# Editing a nanobody against a pyridoxamine 5'-phosphate oxidase domain protein

The starting design is a nanobody modelled against a pyridoxamine 5'-phosphate oxidase N-terminal domain-containing protein from Candidatus Omnitrophota. Every structure and binding effect here is computed, not measured.

Target: MIFEAGMGYLATCDADQPRVRAMMPVMGDDGRLLAATFPATKKIGQIAKNPKVEVCFVDRKLSHCRIEGKASVSQEQALKEELWNKQMMLRQFFSGPEDPAFILIVIVPSRISLMNIGDKGYTEVPLA

Starting nanobody: QVQLVESGGGLVQAGGSLRLSCAASGFTFDYRVVHWYRQAPGKEREWVAAINADDGITHYADSVKGRFTISRDNAKNTVYLQMNSLKPEDTAVYYCNVPPSEDDFFFESYWGQGTQVTVSS

Predicted complex (target, then binder):
Amino acid sequence: MIFEAGMGYLATCDADQPRVRAMMPVMGDDGRLLAATFPATKKIGQIAKNPKVEVCFVDRKLSHCRIEGKASVSQEQALKEELWNKQMMLRQFFSGPEDPAFILIVIVPSRISLMNIGDKGYTEVPLA
Amino acid sequence: QVQLVESGGGLVQAGGSLRLSCAASGFTFDYRVVHWYRQAPGKEREWVAAINADDGITHYADSVKGRFTISRDNAKNTVYLQMNSLKPEDTAVYYCNVPPSEDDFFFESYWGQGTQVTVSS
Repeated sequence: MIFEAGMGYLATCDADQPRVRAMMPVMGDDGRLLAATFPATKKIGQIAKNPKVEVCFVDRKLSHCRIEGKASVSQEQALKEELWNKQMMLRQFFSGPEDPAFILIVIVPSRISLMNIGDKGYTEVPLA
Repeated sequence: QVQLVESGGGLVQAGGSLRLSCAASGFTFDYRVVHWYRQAPGKEREWVAAINADDGITHYADSVKGRFTISRDNAKNTVYLQMNSLKPEDTAVYYCNVPPSEDDFFFESYWGQGTQVTVSS
């Protein structure tokens, strides 16, 4: 599964300037992407001003998935606990899911496109 | 070799003030977010405050908001934590931390060795 690579590149808008960085988003139980970040990072302000984002995952076989969606910054405890349990590496950076330095980014997908190596192009994945 | 060195800790009575410094060598703070953390005896390390490279962007834990002020002086390659209206529950070792930049979790983070703050009642 493409999401098993664990690495995703998150694109945000800084007004009319695209910005991108590596992150480790995880698919949540309800189909939203969950990612941890730190306070005072620039992506937080960018998302607050413009929630339109895209994430690209690439696996070790060079298949890739692009997920368009809208992001929000959240402190919802249930979602932080979900991510905490799905991503053990967070324990290296945060004291627990209640840690105020643990900032959650939640991405609601609107369009998912998948390409396996050797395909002619991207295939749209139905959302609902 | 990257080093972060905290200073300015000490013993102070409740209601008093201290100013902590974190000086960096081996790299510059220019682009980085800098955090202060603290750890009281027998407790987990807790986040206190953060400052972005752009001087106007700061965040604080609720427990210190309104009492603590984080600031930076890039010319001196130093970050400060001004602690006012100190309470006994502020007693802890205070650590300076530089987390990964925009590439969260993929670059090295740096930690200082800490400075002790003790607030007596």

Numbering is sequential along each chain, and residues are the nanobody's unless called the target's. Of the three binding loops, CDR1 and CDR2 meet the target's Phe38–Lys42 loop, as does framework Trp47. CDR3 sets acidic side chains against the target's Arg21 and Lys43, and two phenylalanines against its hydrophobic surface. Each mutant is made from and compared with the working design, initially this one.

## Mutant 1

What happens on changing alanine 53 to valine, at a CDR2 position with no lasting target contact?

The calculation favors it, and it becomes the working design. Val53 also stays clear, but His35 gains the target's Pro39 and Asp55 the target's Lys42, suggesting an indirect effect on loop shape.

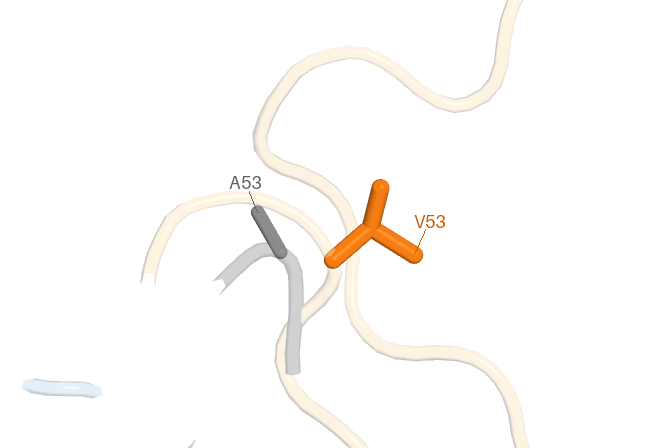
Alanine 53 to valine, with the old side chain gray and the new orange; target residues, blue in close-ups, are too distant to appear. In every panel, a dashed line is a polar contact in that particular model; the text follows the consensus of the predictions, so the two can differ.

## Mutant 2

Ile57 grazes the target's Ala40, and Phe106 rests against the target's Met7 and Met24. How do isoleucine 57 to serine and phenylalanine 106 to methionine fare?

The mutant is predicted to bind more weakly. Ser57 still grazes, but Met106 holds no contact. Losing a ring that suits methionine neighbors may matter, though neither edit is isolated.

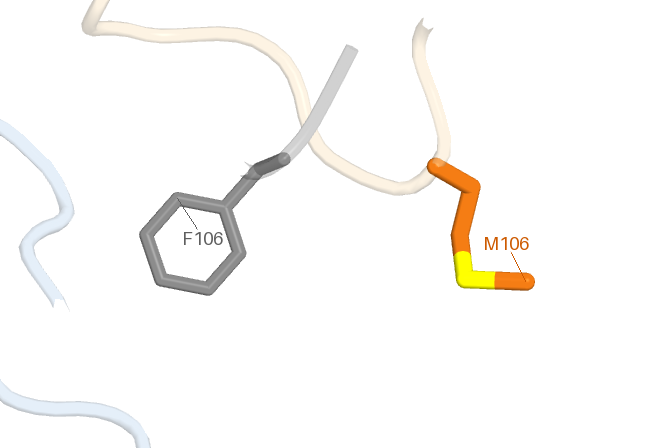
Phenylalanine 106 to methionine, with the old binder laid onto the new pose.

## Mutant 3

Val33 lies against the target's Ala40 and Thr41, while Ile51 skims the same alanine. What follows from valine 33 to leucine with isoleucine 51 to phenylalanine?

The pair is predicted to be tolerated, without advantage, and is not kept. Both keep their predecessors' contacts, so there seems to be room for them.

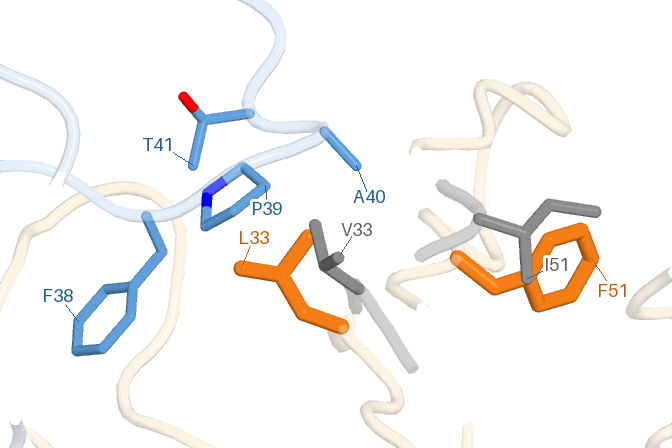
Valine 33 to leucine and isoleucine 51 to phenylalanine, beside target Phe38–Thr41.

## Mutant 4

Ala50 lightly touches the target's Pro39 and Ala40. What does alanine 50 to valine do?

It is disfavored by the calculation. Val50 presses against both, but Val33 loses the target's Ala40 and Thr41, and His35 the target's Pro39. The added bulk probably props the neighbors away.

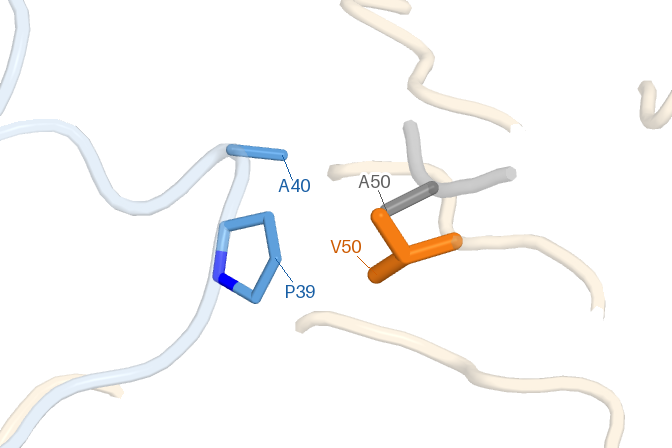
Alanine 50 to valine, beside target Pro39 and Ala40.

## Mutant 5

Phe105 meets the target's Phe38 and Phe93, and Phe106 the target's Met7 and Met24. What about phenylalanine 105 to glutamate with phenylalanine 106 to valine?

Weaker binding is predicted. Neither replacement holds a contact, plausibly because a charge and a short branch cover this oily surface poorly.

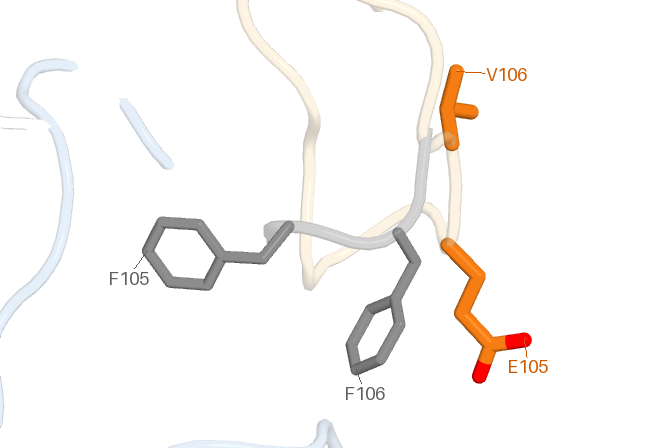
Phenylalanine 105 to glutamate and phenylalanine 106 to valine, with the old binder laid onto the new pose.

## Mutant 6

Ala50, Asp55, Pro100 and Phe106 respectively touch the target's Pro39 and Ala40, Lys42, Phe38 and Phe93, and Met7 and Met24. How does the design take alanine 50 to threonine, aspartate 55 to glutamate, proline 100 to tyrosine and phenylalanine 106 to methionine?

The set is predicted to be severely damaging. No reliable binding arrangement emerges, so contacts cannot assign blame.

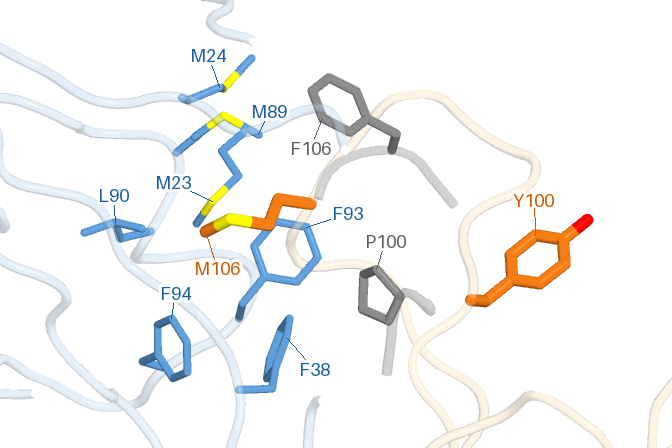
Phenylalanine 106 to methionine and proline 100 to tyrosine, laid onto the earlier pose near target Met24, Phe38 and Phe93.

## Mutant 7

Val33 adjoins the target's Ala40 and Thr41, and Phe105 the target's Phe38 and Phe93. What comes of valine 33 to histidine with phenylalanine 105 to isoleucine?

The calculation strongly disfavors the pair and cannot place the nanobody with confidence. Crowding at 33 or lost aromatic contact at 105 could be responsible.

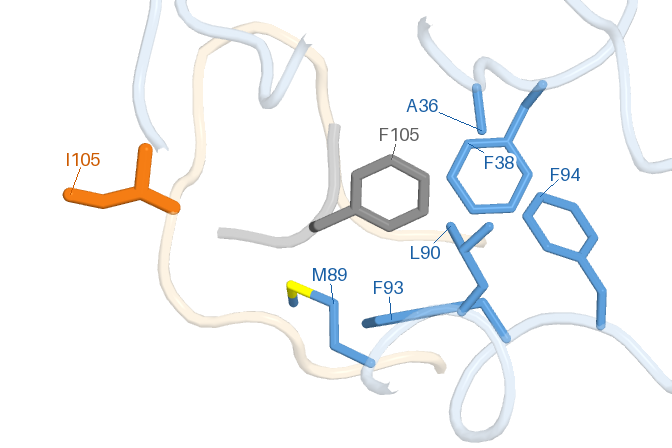
Phenylalanine 105 to isoleucine, laid onto the earlier pose near target Phe38, Phe93 and Phe94.

## Mutant 8

Asp103 brushes the target's Arg21 and Ala22. What is the effect of aspartate 103 to tyrosine?

Predicted binding hardly changes, and the working design stays. Tyr103 lies against the target's Val20 and Arg21, while His35 loses the target's Pro39. Negative charge seems dispensable here.

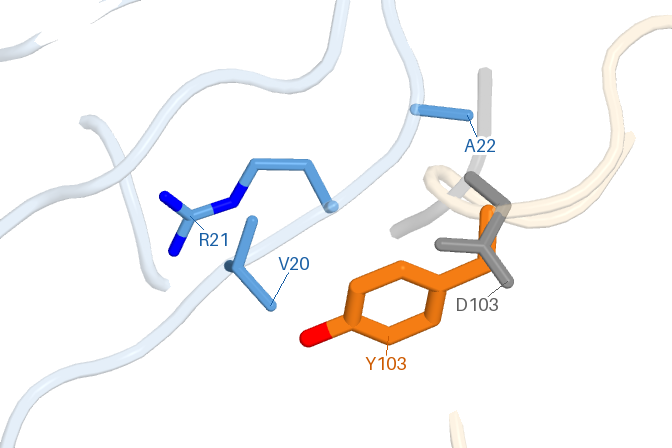
Aspartate 103 to tyrosine, beside target Val20, Arg21 and Ala22.

## Mutant 9

Ile51 skims the target's Ala40, Pro100 and Phe105 meet the target's Phe38 and Phe93, and Glu102 forms a salt bridge with the target's Lys43. What results from isoleucine 51 to arginine, proline 100 to aspartate, glutamate 102 to tyrosine and phenylalanine 105 to tyrosine?

This mutant is predicted to bind more weakly. Arg51 still skims, but the three new CDR3 residues hold no contacts. Asp103 gains salt bridges to the target's Arg21 and Lys43, apparently without compensating.

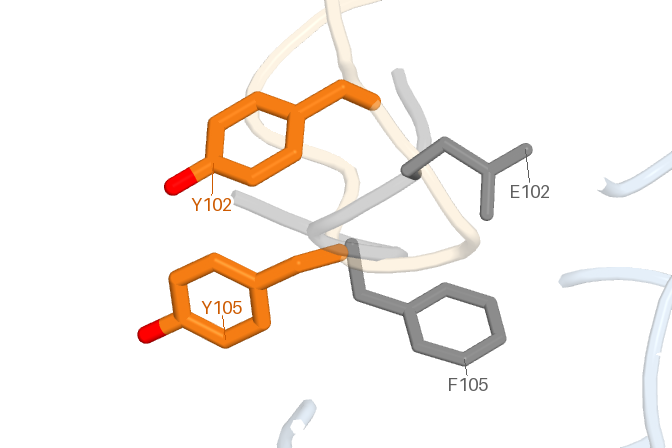
Phenylalanine 105 and glutamate 102 to tyrosine, with the old binder laid onto the new pose.

## Mutant 10

His59 touches the target's Pro39, Ala40 and Ile44, hydrogen-bonding to the alanine's backbone, and Glu102 pairs with the target's Lys43. How do histidine 59 to lysine and glutamate 102 to tyrosine fare?

Far weaker binding is predicted, with no trustworthy pose. Both edits make the nanobody more positive, which may suit this lysine-bearing site poorly.

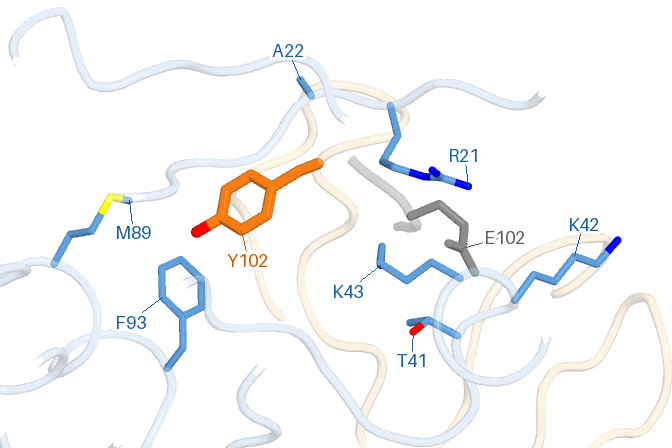
Glutamate 102 to tyrosine, laid onto the earlier pose near target Arg21, Lys42 and Lys43.

## Mutant 11

Asn52 hydrogen-bonds to the backbone of the target's Ala40 and touches the target's Lys42. What does asparagine 52 to tyrosine bring?

This edit alone is predicted to be severely damaging, leaving the pose uncertain. A large ring probably cannot fit where the small amide reaches the backbone.

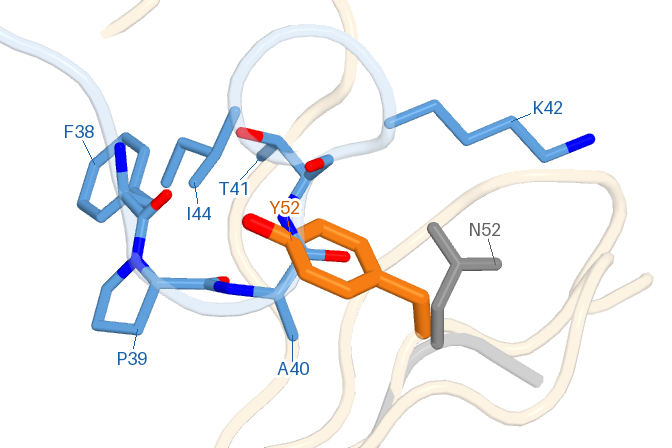
Asparagine 52 to tyrosine, laid onto the earlier pose near target Ala40 and Lys42.

## Mutant 12

Val33 sits against the target's Ala40 and Thr41, and Asp104 at this stage just grazes the target's Ala22. What about valine 33 to tryptophan with aspartate 104 to tyrosine?

The pair is heavily disfavored by the calculation, which finds no dependable pose. Position 33 accepts leucine but perhaps not rings, although both ring substitutions come with another edit.

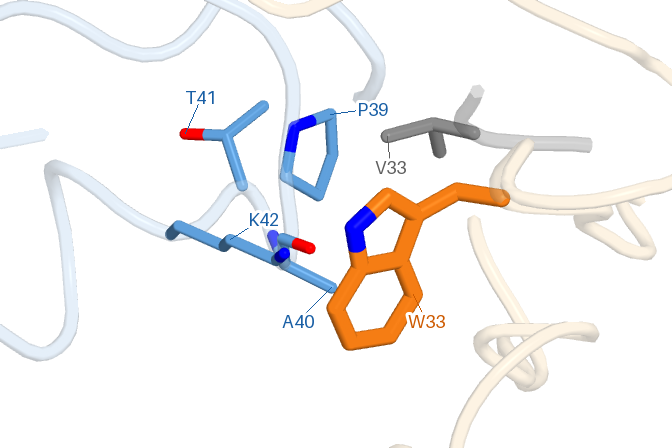
Valine 33 to tryptophan, beside target Pro39–Lys42.

## Mutant 13

Ile57 grazes the target's Ala40, and Pro99 contacts the target's Phe38. What follows from isoleucine 57 to phenylalanine with proline 99 to histidine?

Tighter binding is predicted, and both edits enter the working design. Phe57 skims the target's Ala40 and Gly45, His99 keeps the target's Phe38, and Phe106 gains the target's Met23. Other contacts are lost, so the gain has no clear explanation.

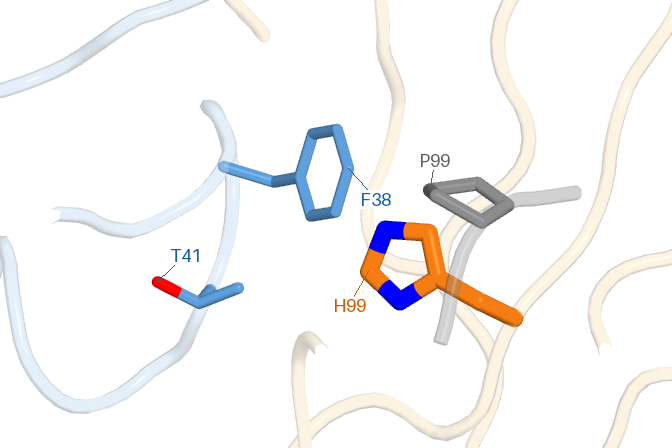
Proline 99 to histidine, beside target Phe38 and Thr41.

## Mutant 14

Asp103 still brushes the target's Arg21 and Ala22. How does aspartate 103 to proline fare?

The calculation disfavors it. Pro103 makes only glancing contacts, while Asp104 loses its packing against the target's Thr37, and His35 against the target's Phe38. Since tyrosine is tolerated, proline's rigid backbone is a likelier cause than the lost charge.

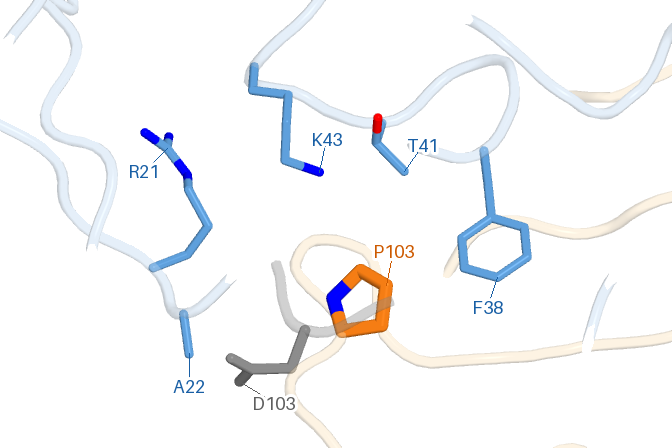
Aspartate 103 to proline, near target Arg21, Ala22 and Lys43.

## Mutant 15

Asp55, Phe57 and Asp103 lightly touch the target's Lys42, Ala40 and Arg21 respectively. Asp104 now hydrogen-bonds to the target's Thr37 and Phe38 backbone and pairs with the target's Lys43. What comes of aspartate 55 to asparagine, phenylalanine 57 to isoleucine, aspartate 103 to histidine and aspartate 104 to glutamate?

The set is predicted to be tolerated, without gain, and is not kept. Glu104 preserves those polar links, which may explain the tolerance, and His103 hydrogen-bonds to the backbone of the target's Ala22. Phe57 appears not to be essential.

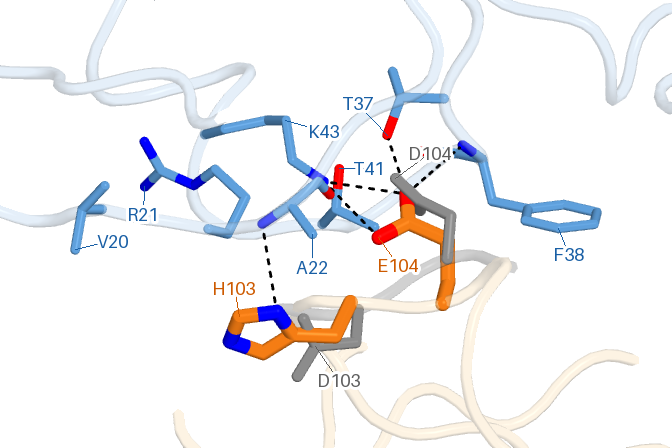
Aspartate 104 to glutamate and aspartate 103 to histidine, near target Ala22, Thr37 and Lys43.

## Mutant 16

Glu102 now forms a salt bridge with the target's Arg21. What does glutamate 102 to leucine do?

It is predicted to be damaging. Leu102 holds no contact, and Phe105 loses the target's Phe38 and Phe94. The acid probably helps anchor the whole loop.

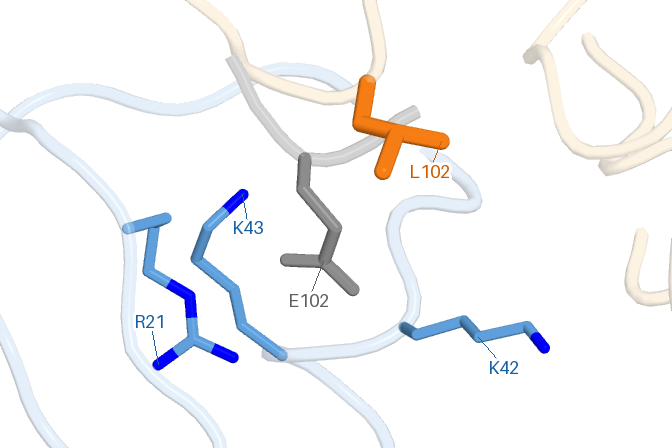
Glutamate 102 to leucine, near target Arg21, Lys42 and Lys43.

## Mutant 17

Ser101 skims the target's Thr41–Lys43, Glu102 pairs with the target's Arg21, and Phe107 and Glu108 make no lasting contact. What results from serine 101 to glycine, glutamate 102 to aspartate, phenylalanine 107 to glycine and glutamate 108 to proline?

The combination is predicted to be advantageous and is kept. Asp102 forms salt bridges with the target's Arg21 and Lys43 and hydrogen-bonds to the backbone of the target's Lys42 and Lys43. The other three make little or no contact but may reshape the loop, so no single edit earns the credit.

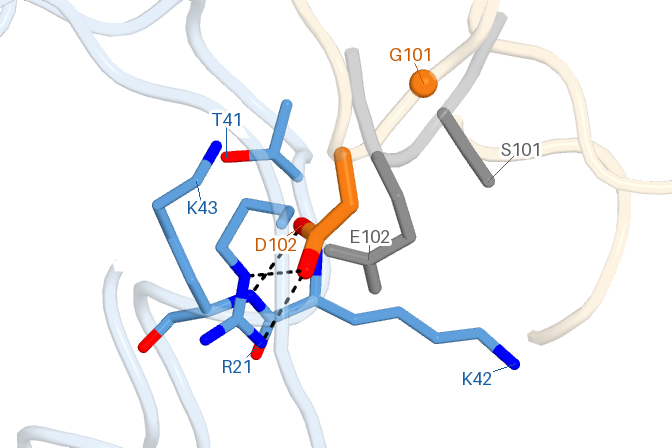
Glutamate 102 to aspartate and serine 101 to glycine, near target Arg21 and Thr41–Lys43.

## What the target wants

Mutant 17 is the best design overall, predicted with a confident interface to bind far more tightly than the start. It carries Val53, Phe57, His99, Gly101, Asp102, Gly107 and Pro108.

Final nanobody: QVQLVESGGGLVQAGGSLRLSCAASGFTFDYRVVHWYRQAPGKEREWVAAINVDDGFTHYADSVKGRFTISRDNAKNTVYLQMNSLKPEDTAVYYCNVHPGDDDFFGPSYWGQGTQVTVSS

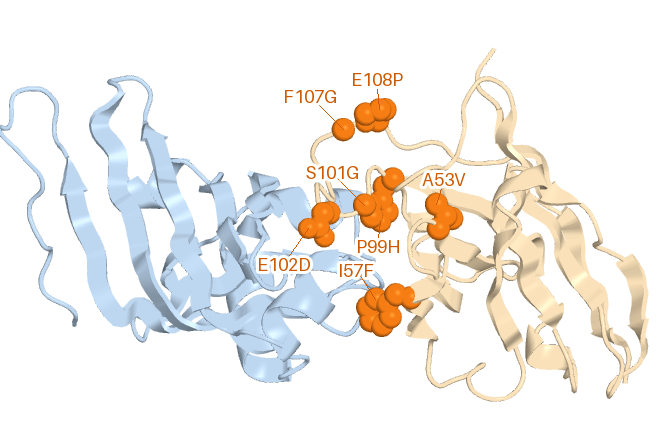
The final complex, target pale blue and binder pale orange, with side chains that differ from the start as orange spheres.

The predictions favor acids at 102 and 104, facing the target's Arg21 and Lys43. They favor phenylalanines at 105 and 106, the first against the target's Phe38, Phe93 and Phe94 and the second against its methionines, although both are only ever replaced alongside other edits.

Around the target's Pro39–Lys42, they favor a close fit: valine or leucine at 33, alanine at 50 and asparagine at 52, supported by Trp47, Asp54 and His59. His35 and His99 flank the target's Phe38.

The calculations advise against extra bulk at 50 or 52, losing the acid at 102, proline at 103 and, less certainly, rings at 33.